# Side-chain swaps in a minibinder against a flavodoxin domain

Target, a flavodoxin domain-containing protein from Chitinophagaceae (possibly one domain of it): MKGLVLYKGKYGATRDYAGFIGEALKWPVYTPEQLLTPTLAAADVLVIGSSVYEGRLLLHGWLKKHAEQLKNKKVFLFIVCATPADKKNVLEQIANNNIPAALREHIVVHFLRGRVVIKDLNWLDKLMLKFAAKSTKDPDEKQRMLYGFDAVNRENAVPLINALKALQTDTPGLVADEIADLGIS

Starting minibinder, 66 residues: DFFDFYGPGFSMEPMKEHMSLVRKFIPSDEDKAEYWQMIDENPEADNGEAMVALARKFIAMKKAAQ

A model of the two together, with the target as the first chain:
């Protein structure tokens, strides 16, 4: 079984999660620019990581372009966003709006909390956050928008890593049976 | 309630409109700096409709100054 991690992010949170997952699974980690067509074609399992801005995955276009190819693979998508896990309707709408309908039930989706470092944001992202902060009633969320936060944590990726490790323990039956006949078991 | 900029659990239509106006009509670094200052000088603009109105006011002021 050949697995790889593909990611696209803006400020480092998605890269950090891709690194955590790649390290845990011992899988290569690529950006779209680094992922060559033969390497993608040879992969059986893809972990795809994207941040989301303005309701749009950075990898939305990539998913659309490669939709037919992805149908033949096991695909896990992690979405790095600031939306809290208990906002299930918002999270589901992000997935439905960004994943081609033909793939939606095929792709296993995980949502991971990200990071906002105000000084690192470009002007448009700072403005968007300023707008959000002005419009938010919840004081805790307003403070996170005004001052940023860092919720990036290896623990957030553990359910995804465990699901992928379960795939790795699926042994090819015929090969395993042949080795067992040699008395290795 | 925090959201990822255009999520439906937040009142997103004014934010989408605001960002569209800014991208299209406030492109230069000088105009962006001026608009940011205008936002800071108008703290009462504390909801989506008020922010959209502020962007439209800025755009109109810049056009009138041409």
């Amino acid at each position: 079984m050949k697995g790889l991690v593909l990611y696209k992010g803006k400020y480092g949170a998605t890269r950090d999660y891709a690194g955590f997952i790649g390290e845990a699974l011992k899988w290569p980690v690529y950006t779209p620019e680094q992922l060559l067509t033969p390497t993608l074609a040879a992969a059986d399992v893809l972990v795809i990581g994207s941040s989301v801005y303005e309701g749009r995955l950075l990898l939305h276009g990539w998913l659309k372009k490669h939709a037919e190819q992805l149908k033949n693979k096991k695909v896990f998508l992690f979405i790095v966003c600031a939306t809290p896990a208990d906002k299930k309707n918002v999270l589901e709408q992000i997935a439905n709006n960004n994943i081609p309908a033909a793939l939606r039930e095929h792709i296993v989706v995980h949502f991971l909390r990200g990071r906002v470092v105000i000084k690192d944001l470009n002007w448009l992202d700072k403005l968007m956050l300023k707008f959000a902060a002005k419009s938010t009633k919840d004081p805790d969320e307003k403070q996170r928008m005004l001052y940023g936060f860092d919720a990036v944590n290896r623990e957030n990726a553990v359910p995804l890593i465990n699901a992928l490790k379960a795939l790795q323990t699926d042994t090819p039956g015929l090969v395993a049976d042949e080795i067992a006949d040699l008395g290795i078991s | 309630d925090f959201f990822d900029f255009y999520g439906p659990g937040f009142s997103m239509e004014p934010m989408k409109e605001h960002m569209s106006l800014v991208r299209k009509f406030i492109p230069s670094d000088e105009d962006k700096a001026e608009y940011w200052q205008m936002i800071d000088e108008n703290p009462e603009a504390d909801n989506g409709e008020a922010m959209v109105a502020l962007a439209r006011k800025f755009i109109a002021m810049k056009k009138a100054a041409q």

The site included a target helix running from W123 to S135 and neighboring loops and strands around Y11, E54, A82 and R115. The binder met it with an N-terminal loop and three helices. All structures and outcomes here were computed, with binding predicted from a model's score for the interface rather than measured. Each step altered the current lead, the best design up to that point, and was compared with it.

## Step 1: F2→Y and A33→I

The swaps F2→Y and A33→I together were superior by the score and became the current lead. In the binder's second helix, A33 had made no steady contact, whereas the larger I33 packed against target W123. Binder D29 also reached that tryptophan, while V22 moved from it to target L124. In the N-terminal loop, F2 had grazed target A82 and T83, and Y2 only grazed V52 and Y53. Better cover for the indole was a plausible benefit, but neither swap was tested alone.

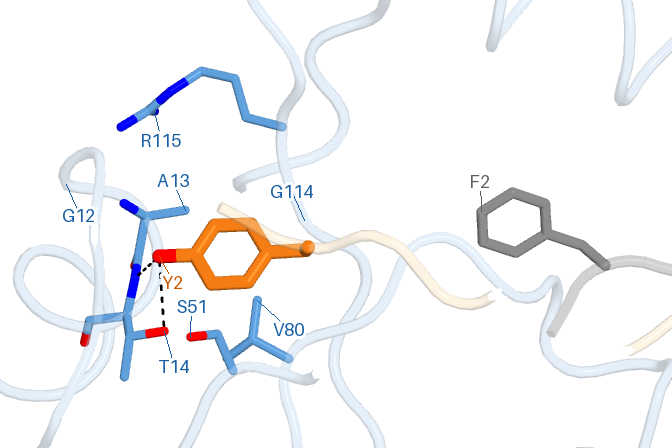
F2→Y near target S51, V80 and R115, with the old binder laid onto the new pose, the old side chain gray, the new one orange and target residues blue. These views use one predicted model apiece and draw its polar contacts as dashes; the description keeps to bonds found in a majority of the models.

## Step 2: D4→S

D4→S was inferior by the score and was dropped. Both residues made only glancing contact from the binder's loop, near target T83 and V90, so local contacts explained little. Farther away, binder D29 lost target W123, and binder V22 returned to it from L124.

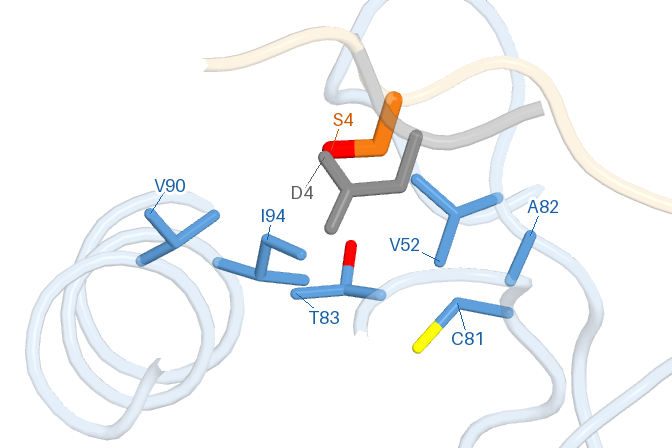
D4→S beside target A82, T83, V90 and I94.

## Step 3: P14→L

By the score, P14→L was superior, and it joined the current lead. Proline and leucine alike only brushed target F131 from the first helix. The gains lay in the binder's loop: D4 hydrogen-bonded to the backbone of target T83, and P8 formed a backbone hydrogen bond with target K137, which binder D46 released. Replacing a rigid proline may have let the helix and loop settle differently.

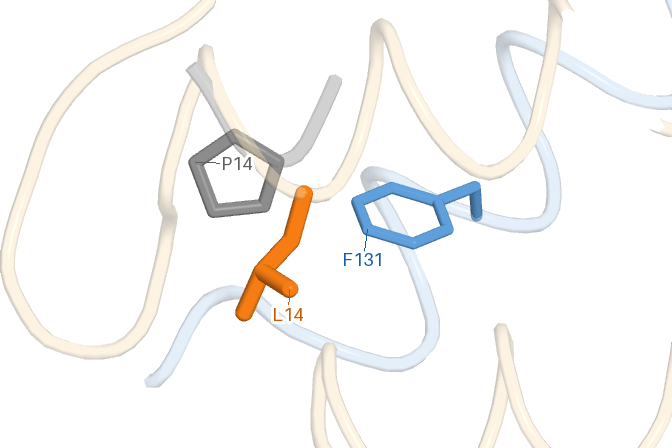
P14→L beside target F131.

## Step 4: F10→M

F10→M proved far inferior by the score and was discarded. Binder F10, in the loop, had packed on target F131 and A132, but methionine kept only F131. Binder D4 and P8 also lost hydrogen bonds to the target backbone. The flat, rigid ring probably braced the loop in a way a flexible chain could not.

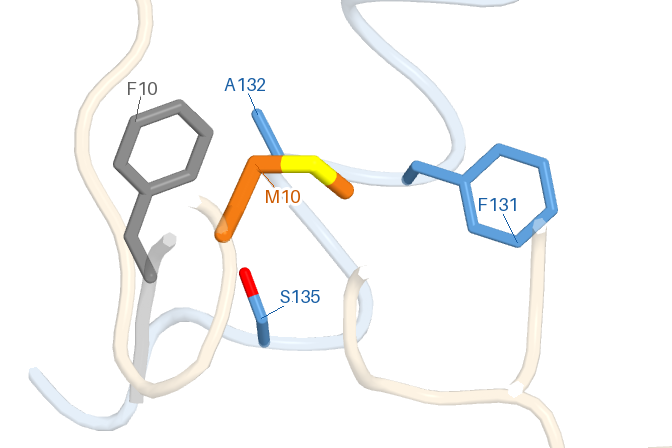
F10→M near target F131, A132 and S135.

## Step 5: I33→M and N47→S

Combining I33→M with N47→S left the score about level, so the current lead stayed. Methionine packed on target W123 as isoleucine had, suggesting that either hydrophobic chain could serve. In the loop before the binder's third helix, both asparagine and serine made only slight contact with target K134 and S135.

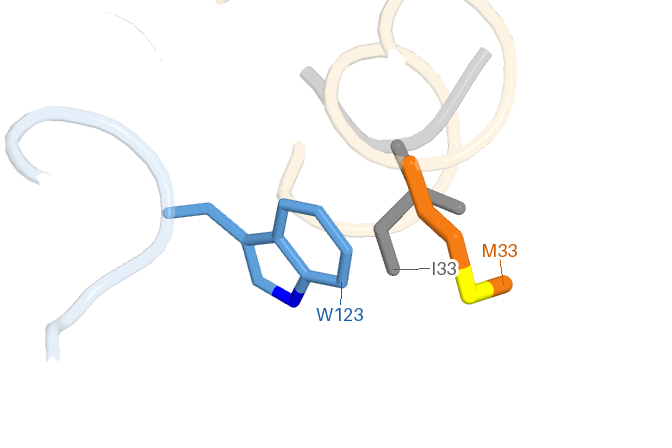
I33→M beside target W123.

## Step 6: D1→I and R23→Y

The pair D1→I and R23→Y was inferior by the score and was not kept. Binder D1 had hydrogen-bonded to the target backbone from K10 through T14, the kind of site where amide groups can cradle a carboxylate. Isoleucine lost this network and lay against target R115 and V116. In the first helix, R23 had formed a salt bridge with target E54 and packed on L124, whereas tyrosine found no stable partner. Either loss could have been responsible.

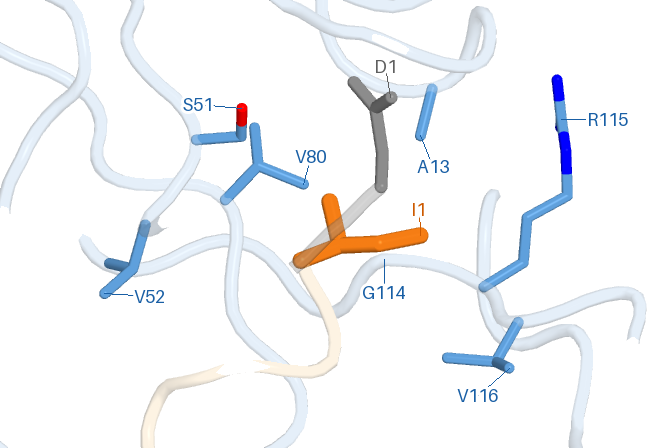
D1→I near target A13, S51, R115 and V116.

## Step 7: F5→L

With F5→L, the design was far inferior by the score, and phenylalanine was retained. From the binder's loop, F5 had packed against target M128, L129, A132 and M145. Leucine left that hydrophobic patch and merely skimmed target V90 and Q93, while binder F3 lost target Y53. The smaller chain apparently could not anchor the loop there.

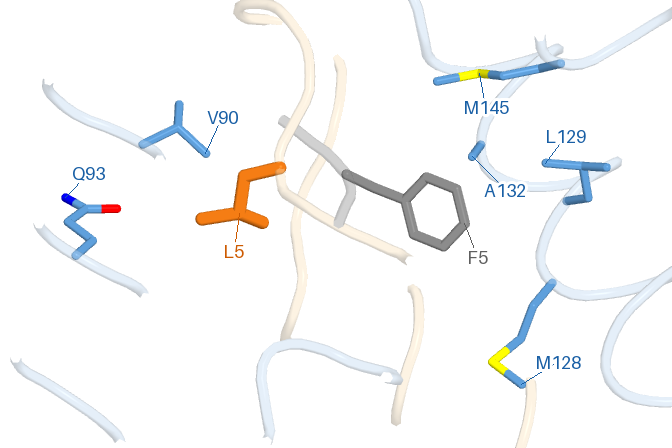
F5→L with target V90, Q93, M128, L129, A132 and M145.

## Step 8: D4→Y

The score placed D4→Y as inferior, leaving the current lead unchanged. Binder D4 by now hydrogen-bonded to the backbone of target A82 and T83 and to the T83 side chain. Tyrosine packed on target V52, G55, V90 and I94 and hydrogen-bonded to Q93, but gave up the original bonds. With the serine result, this suggested that a short carboxylate suited the position better than a small hydroxyl or a large ring.

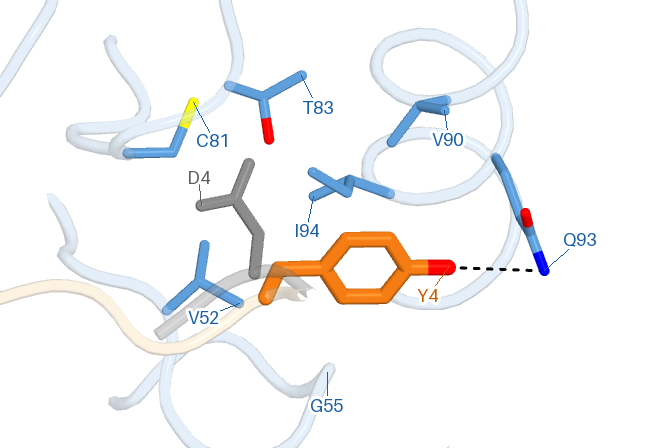
D4→Y among target V52, G55, T83, Q93 and I94.

## Step 9: Y6→W

Y6→W was inferior by the score and was set aside. In the binder's loop, Y6 had packed on target T83, K87, V90 and E141 and hydrogen-bonded to E141. Tryptophan made only a backbone hydrogen bond to target T136. The bulkier indole, lacking a hydroxyl, probably fitted this partly polar surface less well.

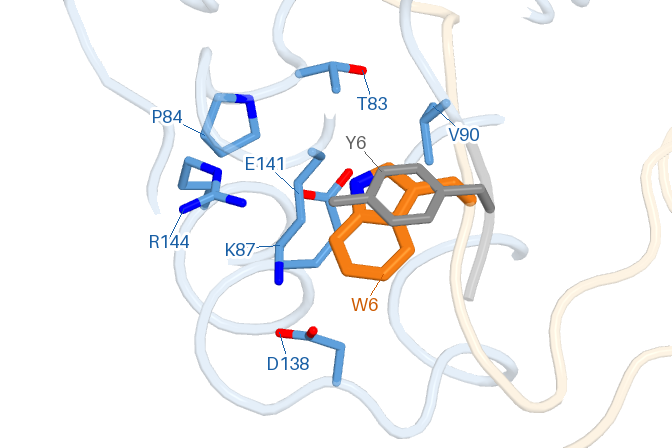
Y6→W near target T83, K87, V90 and E141.

## Step 10: R23→K

The swap R23→K gave a design inferior by the score, so arginine stayed. Lysine still packed on target L124 but lost the salt bridge to target E54. Positive charge alone was evidently insufficient, perhaps because arginine reaches farther and offers more hydrogen-bond donors. Binder D29 and K32 also lost contacts on the target helix, a shift shared by several variants and so not specific to this swap.

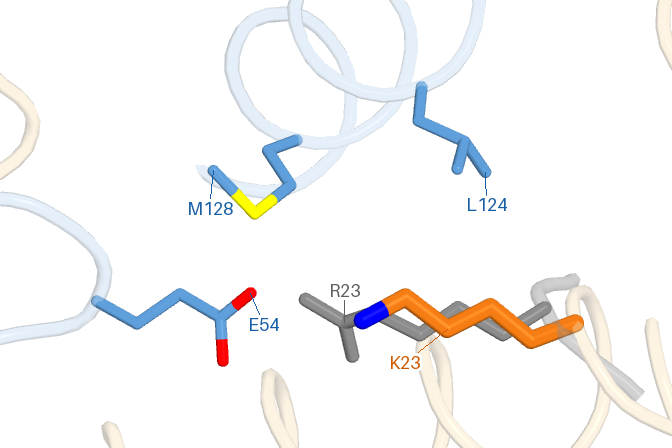
R23→K near target E54, L124 and M128.

## Step 11: M51→Y

M51→Y was far inferior by the score and went no further. From the binder's third helix, M51 had packed on target F131 and K134. The variant could not be placed reliably on the target, so its contacts were unknown. A rigid ring may have been hard to accommodate where methionine could bend.

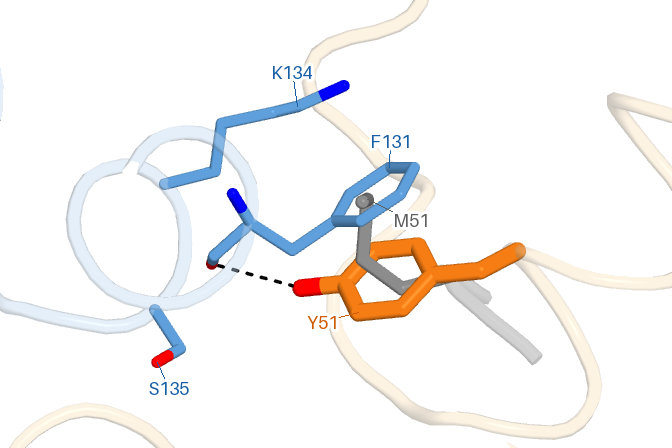
M51→Y near target F131, K134 and S135.

## Step 12: M19→V and A45→R

Together, M19→V and A45→R came out far inferior by the score, and neither was kept. Binder M19 had reached from the first helix to target L124, L127 and M128, while A45, in a loop, had lain at the edge of target K134. No trustworthy binding arrangement emerged. Valine is shorter and less favorable in helices, and arginine would bring a positive charge near a lysine, but these possible costs could not be separated.

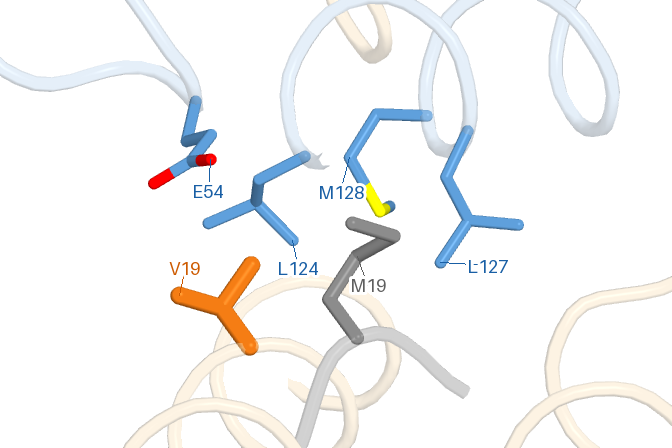
M19→V near target L124, L127 and M128.

## Step 13: Y2→F and D29→Y

Y2→F with D29→Y was inferior by the score, and the current lead stood. Binder Y2 had come to pack on target V52, V80, C81 and A82, whereas phenylalanine lay against V116 and L129. In the second helix, Y29 did not keep the contact that D29 had made with target W123, and binder I33 lost it too. Two regions changed at once, leaving the cause open.

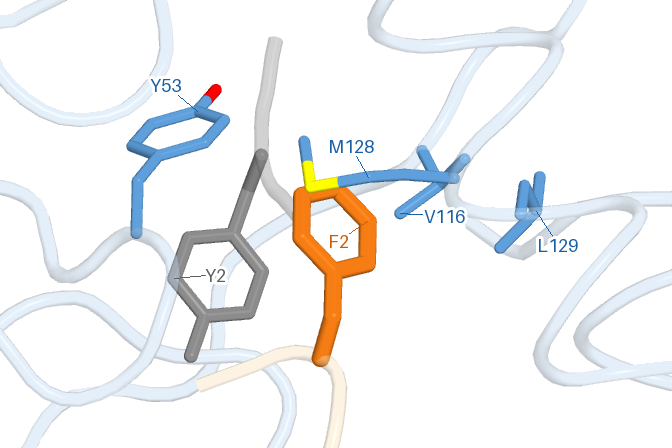
Y2→F near target Y53, V116 and L129, with the old binder laid onto the new pose.

## Step 14: K16→I

Judged by the score, K16→I was inferior and was dropped. Binder K16, in the first helix, had only just reached target E54, and isoleucine made no lasting contact. Such slight contact did not explain the result, although lysine may have offered a longer-range attraction to the glutamate.

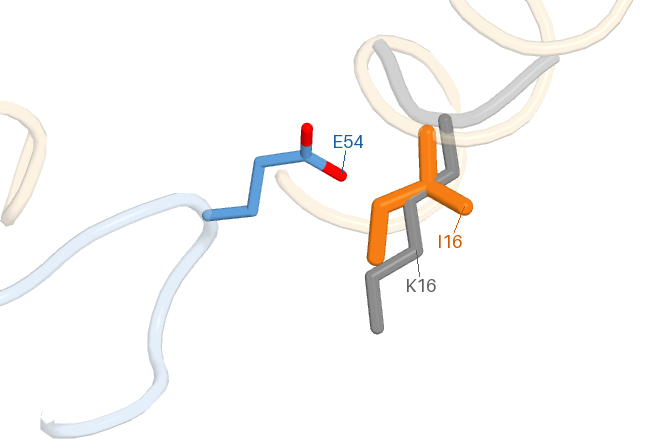
K16→I near target E54.

## Step 15: Y2→L

Y2→L was superior by the score and became part of the current lead. Leucine kept the tyrosine's contacts with target V80, C81 and A82, gave up V52, and added G114, R115, V116 and F149. On either side, binder D1 and F3 gained backbone hydrogen bonds with target V52 and G55, respectively. The compact, branched chain seemed to fit this pocket better, letting the neighboring backbone lie against the target.

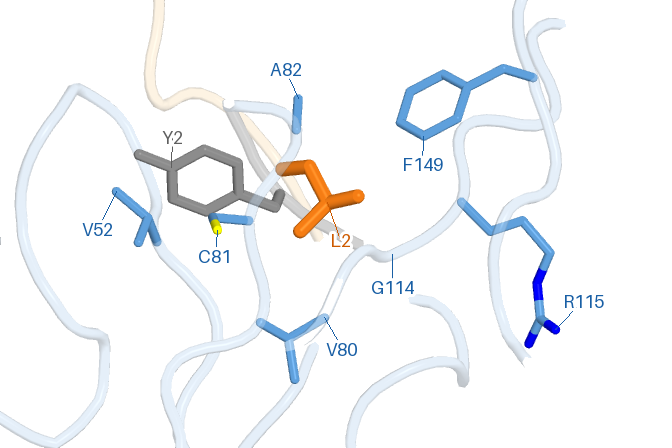
Y2→L among target V80, C81, A82, R115 and F149.

## Step 16: L2→F and I33→Q

The combination of L2→F and I33→Q was inferior by the score and was not adopted. Of leucine's target partners, phenylalanine retained only A82 and V116, and binder D1 lost its backbone hydrogen bonds to target S51 and V52. Glutamine still packed on target W123. The contacts pointed toward position 2, although a cost from the more polar residue at 33 could not be excluded.

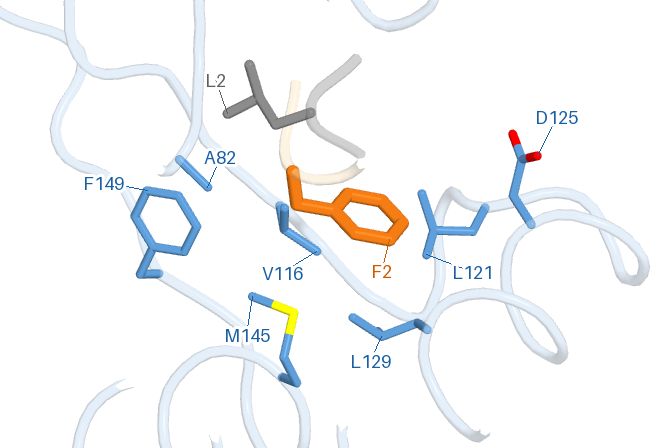
L2→F near target A82, V116 and F149.

## Step 17: M51→R

The variant carrying M51→R was far inferior by the score, so methionine remained. As with tyrosine, the model found no dependable placement to replace the packing on target F131 and K134. Arginine would have brought positive charge near target K130 and K134. Both results were consistent with a need for a slim, nonpolar side chain.

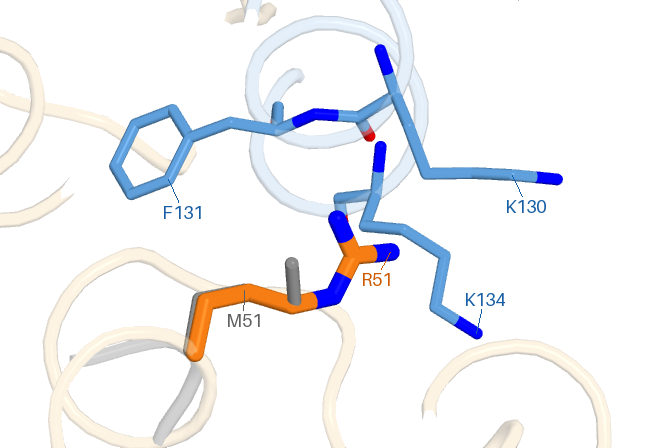
M51→R near target K130, F131 and K134, with the variant laid onto the earlier design's pose.

## Step 18: D4→F and I33→E

D4→F paired with I33→E was inferior by the score, and both were discarded. Like tyrosine before it, F4 packed on target V52, G55, V90 and I94 but lost the hydrogen bonds to A82 and T83. Binder E33 no longer held contact with target W123. Both changes were plausible liabilities, and their shares were unresolved.

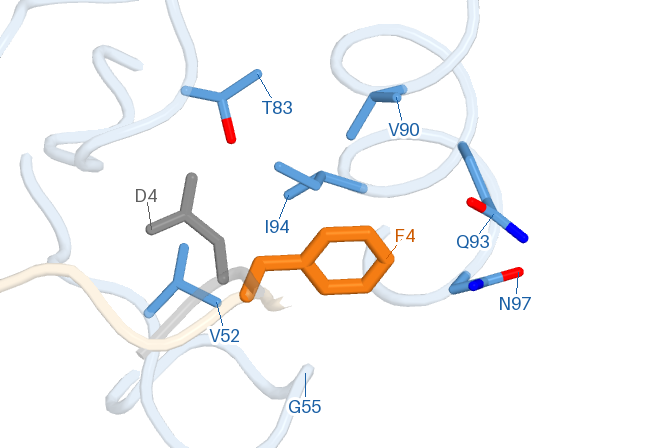
D4→F among target V52, G55, T83, V90 and I94.

## The resulting design

The best design came from step 15 and carried F2→L (by way of tyrosine), P14→L and A33→I. It was far superior to the start by the score, with a confidently predicted interface.

Final sequence: DLFDFYGPGFSMELMKEHMSLVRKFIPSDEDKIEYWQMIDENPEADNGEAMVALARKFIAMKKAAQ

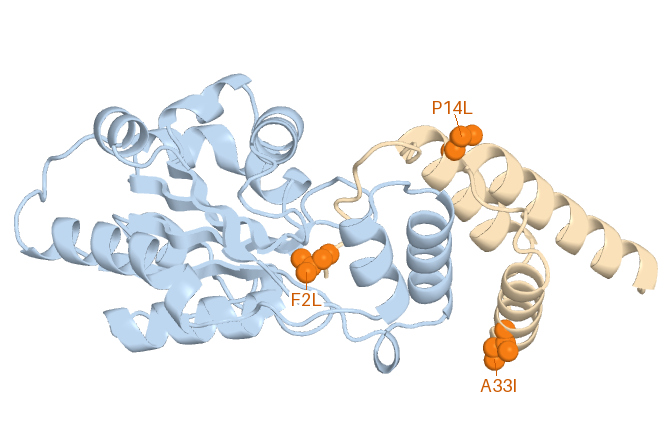
The whole final complex, with the target pale blue, the binder pale orange and the side chains that differ from the start shown as orange spheres.

## What the predictions favor for this target

The predictions favor a binder whose N-terminal loop fits closely into the site. Leucine suits position 2, between target V80 and F149, better than tyrosine. Aspartate at 4 supplies hydrogen bonds to target A82 and T83, and aspartate at 1 bonds to the loop around target Y11, though it was never changed alone. Phenylalanines at 5 and 10 cover the hydrophobic patch around target A132, while tyrosine suits the more polar surroundings of position 6.

Along the helices, the favored residues are methionine at 51 against target F131, arginine at 23 for target E54, lysine at 16, and leucine rather than proline at 14. Methionine at 19 and isoleucine or methionine at 33 pack on the target helix, but their evidence comes from paired swaps. Binder W36 and the salt bridge from binder D40 to target K130 persisted without being tested.

The predictions argue most strongly against leucine at 5, methionine at 10, and tyrosine or arginine at 51. They also discourage tryptophan at 6, lysine at 23, and trading the hydrogen bonds at position 4 for aromatic bulk.